# Mutating an antibody Fv against a PH domain

A methionine, with its flexible, sulfur-bearing side chain, sits on a β-strand at the site examined here. The target is the PH domain of UDP-sugar-dependent glycosyltransferase 52 from Dictyostelium discoideum, and the binder is an antibody Fv.

Target sequence: DYVLENYLYKKGDFFWKKYWFVLTPDSISWYKSSILKETHYPNGTILLSKIVTVDKLDPEETGKPFCLQIMTNTSIHLIQLDTEPQLEHWYHEINRMQK

Starting Fv: VH: QITLKESGPTLVKPTQTLTLTCTVSGFSPFADFVNWIRQPPGKALEWLGVIPNKNIARYNAAFMSRLTITKDNSKNQVVLTMNNMDPVDTATYYCARVTIIGNRVIISYWGQGTLVTVSS VL: DIQMTQSPSSLSASVGDRVTITCKASQDIDKNLAWYQQKPGKAPKLLIYDASKRYTGVPDRFSGSGYGTDFTFTISSLQPEDIATYFCQQRDLFPRTFGQGTKLEIK

All structures and outcomes below are computed predictions, untested by experiment. Each design is made from the working design, the best one so far, and compared with it. Binder residues are marked VH or VL, and numbering runs sequentially along each chain.

## Design 1: VH K54F/N103F

On this prediction, VH K54F/N103F would make binding weaker. Phenylalanines replace a charged residue in CDR-H2 and a polar one in CDR-H3. Neither the starting Fv nor this variant is placed reliably on the target, so contacts cannot explain the loss.

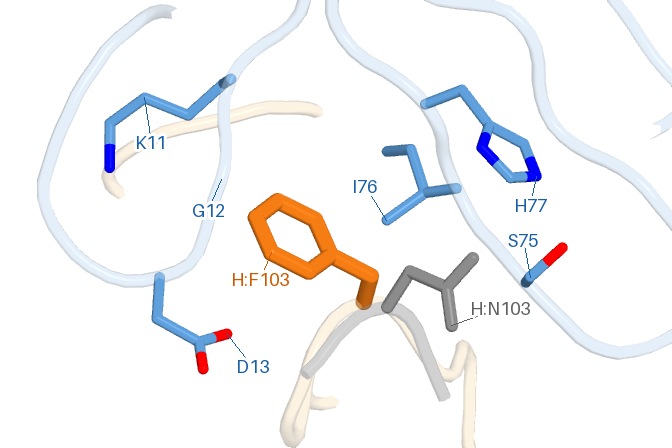
VH N103F is shown near target D13, I76 and H77, with the old side chain in gray, the new one in orange and target residues in blue. Only one of the repeated predictions is pictured each time, with dashes for its possible hydrogen bonds; the description keeps to bonds found in a majority of the models.

## Design 2: VH N53H

The VH N53H variant shows reduced predicted binding. A small amide in CDR-H2 becomes a larger ring with different hydrogen-bonding geometry. The binding mode remains uncertain, leaving the cause open, and the asparagine stays.

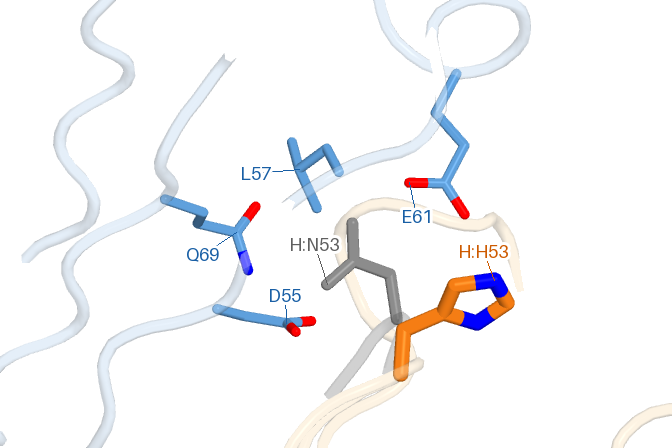
VH N53H is shown with target D55, L57, E61 and Q69.

## Design 3: VH K54R

The Fv carrying VH K54R is predicted to bind about as strongly as the working design. Arginine preserves the positive charge in CDR-H2, though there is no trustworthy pose to show whether that matters. The mutation is not kept.

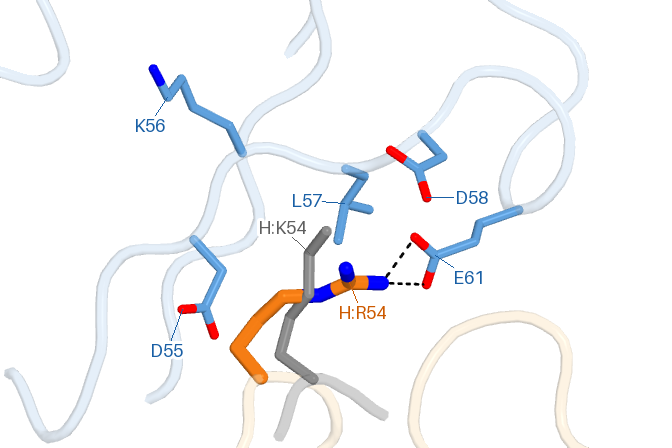
VH K54R appears beside target D55, D58 and E61.

## Design 4: VH F33K

With VH F33K, the binder is expected to grip the target less well. An aromatic ring in CDR-H1 gives way to a flexible, charged chain. Neither complex is defined well enough to supply a reason, and the phenylalanine stays.

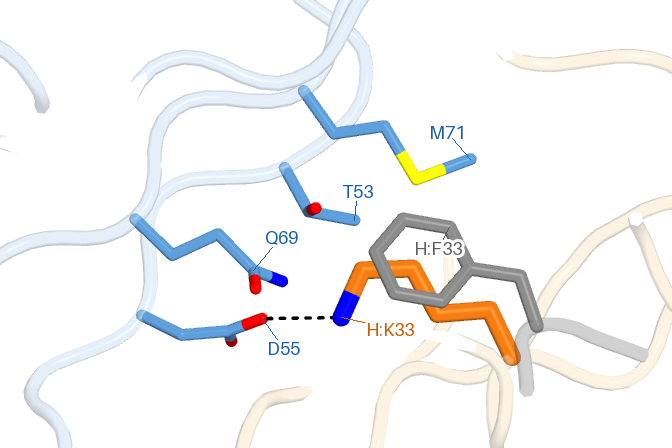
VH F33K is drawn with target T53, D55, Q69 and M71, with the old binder laid onto the new pose.

## Design 5: VH K54L/VL R91N

If VH K54L/VL R91N is tested, it is predicted to come out behind the working design. The pair removes positive charge from both CDR-H2 and CDR-L3. Placement is still unreliable and the mutations' effects cannot be separated. The starting Fv remains the working design.

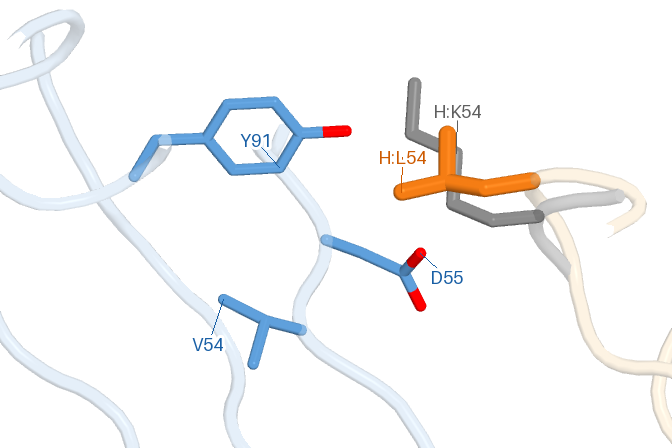
VH K54L is drawn with target V54, D55 and Y91, with the old binder superposed on the new pose.

## Design 6: VH F30Y

Against the working design, VH F30Y gives stronger predicted binding. The Fv now takes a well-defined position, with this CDR-H1 tyrosine resting against target T62 in a helix and L78 in a strand.

Tyrosine keeps the ring and adds a hydroxyl, which may suit a surface mixing polar and nonpolar groups. No hydrogen bond is seen for that hydroxyl, however, and the earlier contacts are unknown. VH F30Y is carried forward.

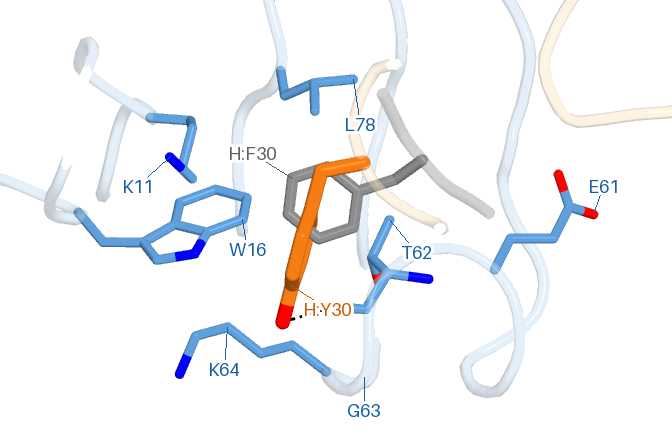
VH F30Y is shown among target K11, W16, T62 and L78, with the old binder laid onto the new pose.

## Design 7: VH P29G/VL R96Y

As modelled, VH P29G/VL R96Y would leave binding about the same. In CDR-H1, proline lies against target E61, which glycine only grazes. In CDR-L3, tyrosine preserves arginine's hydrogen bond to the backbone of target N73.

Elsewhere, VH G102 and N103 lose hydrogen bonds to target D13, K10 and I76. In return, VH R104 hydrogen-bonds to target S75, VH K54 meets target D55, and VH V105 meets target T74. These changes may roughly cancel, and neither mutation is kept.

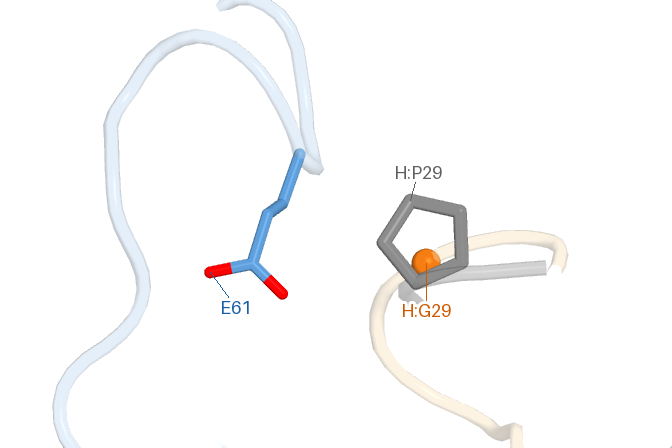
VH P29G is shown beside target E61, with the old binder overlaid on the new pose.

## Design 8: VH K54R

Made with VH Y30 present, the VH K54R variant shows reduced binding in the prediction. Lysine forms a salt bridge with target D58 and leans on E61. Arginine bridges to target E61 instead, touches D55 and hydrogen-bonds to the K56 backbone.

That looks reasonable locally, but VH G102 and N103 again lose hydrogen bonds to target D13, K10 and I76, perhaps with too little compensation. Lysine stays. The same mutation is neutral in design 3, so its effect appears to depend on the background.

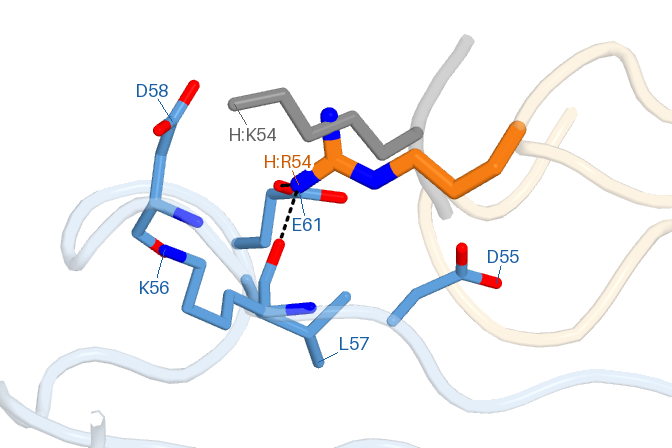
VH K54R is shown with target D55, K56, D58 and E61.

## Design 9: VL F94L

The Fv carrying VL F94L is computed to bind more weakly than the working design. This CDR-L3 phenylalanine lies against target M71, the site's methionine, and N73. Leucine keeps target N73 but trades M71 for V52.

The whole Fv shifts, gaining contacts with target T53, D55 and T74. It loses the VH K54 salt bridge to target D58, the VH G102 hydrogen bond to target D13 and the VH P29 contact with target E61. Aromatic rings pair well with methionine, so this one may help hold the pose. It stays.

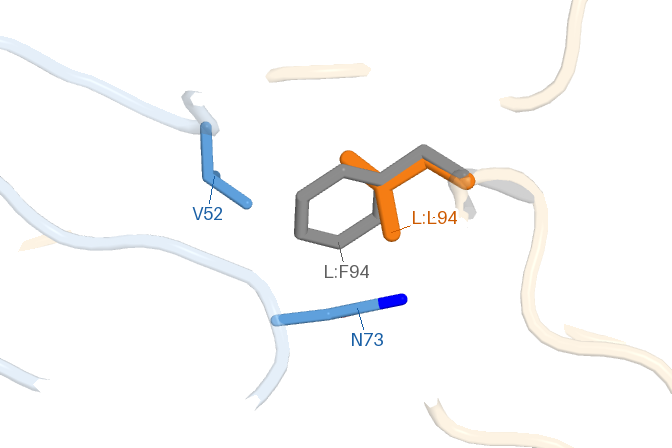
VL F94L is drawn with target V52 and N73, with the old binder laid onto the new pose.

## Design 10: VH I101Y/N103T

With VH I101Y/N103T, the predicted grip on the target is far worse. In the working design's CDR-H3, VH I101 only brushes target D13. VH N103 does much more: it hydrogen-bonds to target K10, rests on H77, and engages the I76 backbone through both its own backbone and its side chain.

The variant has no dependable pose. The shorter, branched threonine probably cannot reproduce asparagine's reach, although the bulky tyrosine could also be responsible. Both mutations are dropped.

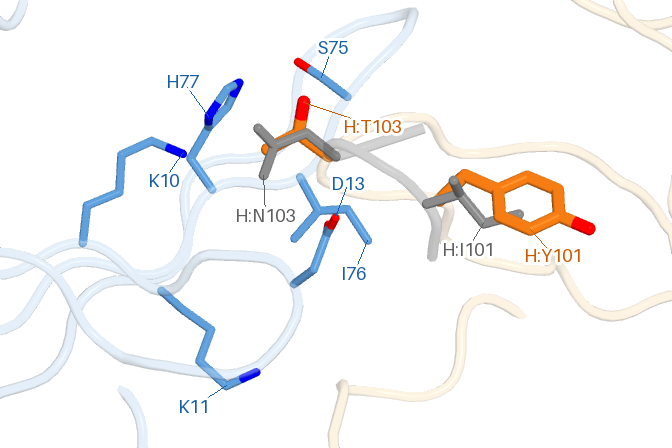
VH I101Y/N103T is shown with target K10, D13, I76 and H77.

## Design 11: VH V105I/VL R91L

If tested, VH V105I/VL R91L is expected to come out ahead of the working design. In CDR-H3, valine contacts target S75 and I76. Isoleucine keeps these and extends to target T74, with which it also forms a backbone-to-backbone hydrogen bond.

In CDR-L3, arginine's hydrogen bond to the target T74 backbone disappears, and leucine only skims N73 and T74. VH may thus take over a backbone partner from VL while covering more of the loop. Neither mutation is tested alone, and both are carried forward.

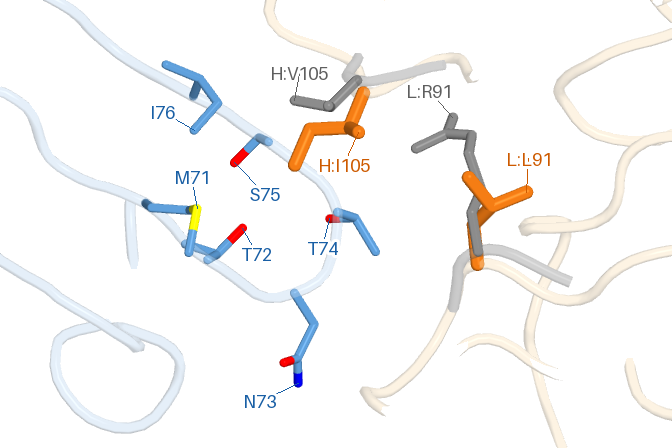
VH V105I/VL R91L is shown along target residues M71 to I76.

## Design 12: VL L93V/R96W

Compared with the working design, VL L93V/R96W gives far weaker predicted binding. Before these CDR-L3 mutations, VL L93 hardly reaches target N73, while VL R96 hydrogen-bonds to its backbone. Afterward, the Fv cannot be placed with confidence.

Tyrosine keeps that bond in design 7, so losing the charge seems an insufficient explanation. Tryptophan's bulk or donor geometry may fit poorly, or the valine may disturb the loop. Neither is kept.

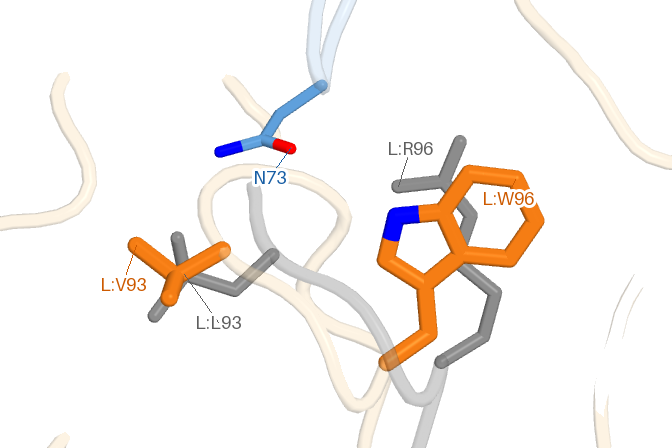
VL L93V/R96W is shown beside target N73.

## Design 13: VH R58Y/I105Y

On this prediction, VH R58Y/I105Y would weaken binding. At VH position 58 in CDR-H2, either side chain contacts target V52. At VH position 105, tyrosine retains the backbone hydrogen bond to target T74 and the contact with I76, but no longer nestles against T74 and S75.

A new hydrogen bond from the VL F94 backbone to target N73 apparently fails to compensate. A branched aliphatic chain may follow this loop better than a flat ring, though VH R58Y could also contribute. The working design is unchanged.

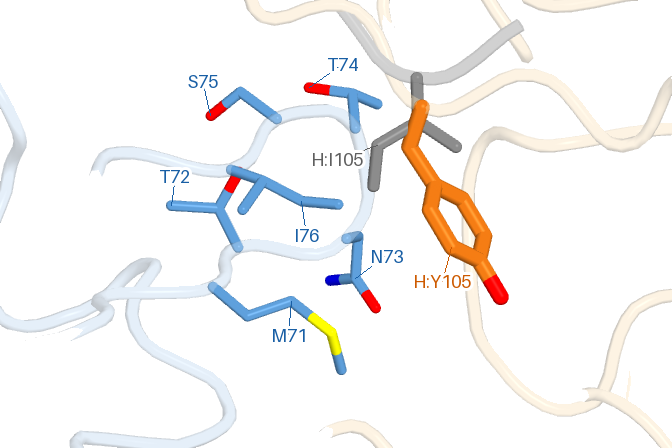
VH I105Y is shown with target M71, T74, S75 and I76.

## Design 14: VH F33K/G102S

The VH F33K/G102S variant shows improved predicted binding. Lysine keeps phenylalanine's contact with target I76 and adds a hydrogen bond to Q69. In CDR-H3, serine keeps glycine's backbone hydrogen bond to target D13 and adds one from its side chain.

Both mutations seem to supply a polar partner without sacrificing an old contact, and both are carried forward. VH F33K alone is unfavorable in design 4, but the background has since changed, so that comparison cannot assign the gain to serine.

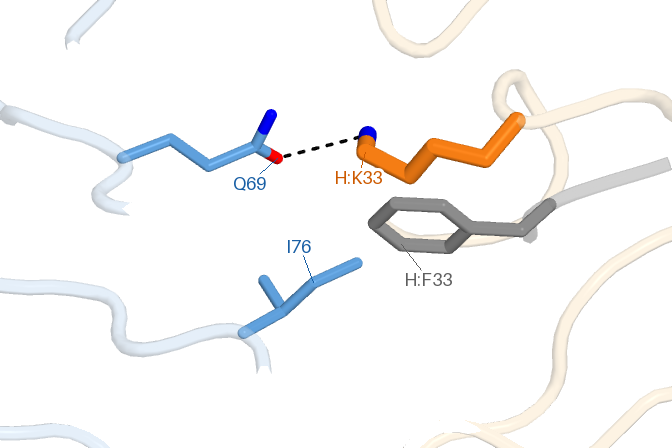
VH F33K is shown with target Q69 and I76.

## Design 15: VH P52L

The Fv carrying VH P52L is predicted to bind more strongly than the working design. In CDR-H2, proline touches target M71, whereas leucine spans M71 and T53. VH I56 also settles against target T53.

The longer nonpolar side chain may cover these strands more fully, and removing proline's constraint may let the loop adjust. The mutation is kept.

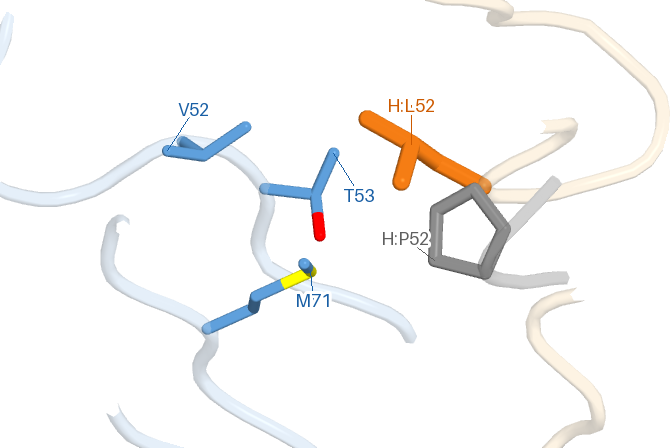
VH P52L is shown with target V52, T53 and M71.

## The final design: VH F30Y/F33K/P52L/G102S/V105I/VL R91L

Design 15 is the best overall, with a confidently modelled interface and far stronger predicted binding than the starting Fv.

Final Fv: VH: QITLKESGPTLVKPTQTLTLTCTVSGFSPYADKVNWIRQPPGKALEWLGVILNKNIARYNAAFMSRLTITKDNSKNQVVLTMNNMDPVDTATYYCARVTIISNRIIISYWGQGTLVTVSS VL: DIQMTQSPSSLSASVGDRVTITCKASQDIDKNLAWYQQKPGKAPKLLIYDASKRYTGVPDRFSGSGYGTDFTFTISSLQPEDIATYFCQQLDLFPRTFGQGTKLEIK

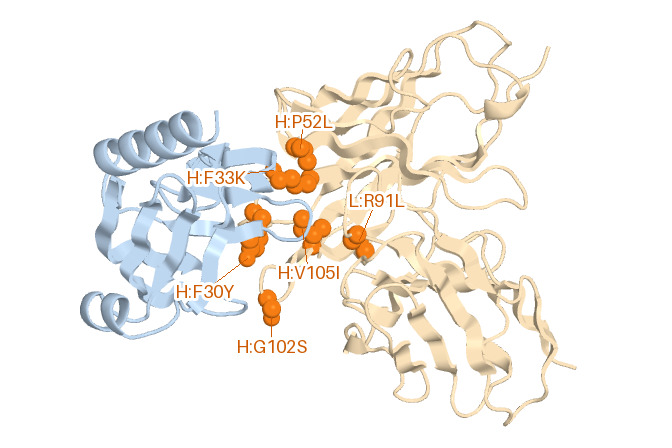
The final complex shows the target in pale blue and the binder in pale orange, with side chains that differ from the start as orange spheres.

## What this target wants from a binder

The predictions favor nonpolar cover over target M71 and I76. In the final complex, aliphatic VH L52 and aromatic VL F94 contact the methionine, VH I100 contacts the isoleucine, and branched VH I105 reaches both. VH L52 and I56 extend the cover to target T53, while the tyrosine at VH position 30 now lies against target K11 and L78.

Around this patch, they favor hydrogen-bonding groups of suitable reach. Small, polar VH S102 and N103 engage target D13 and K10, respectively. The backbones of VH N103 and I105 pair with those of target I76 and T74, and the long donor VL R96 reaches the target N73 backbone.

Lysines complement the acidic residues. VH K33 lies across target M71 and I76 and now forms a salt bridge with D55, which also hydrogen-bonds to VH N53. Target D58 and E61 pair with framework VH K75, a position never varied here, while VH K54 is no longer among the contacts.

The predictions disfavor leucine at VL position 94 and histidine at VH position 53, and no design that replaces VH K54 improves. Large aromatics at VH positions 101, 103 and 105, threonine at VH position 103 and tryptophan at VL position 96 also look best avoided, although each is seen only alongside another mutation. Overall, the predictions favor modest extensions of existing contacts that leave the CDR-H3 hydrogen bonds intact.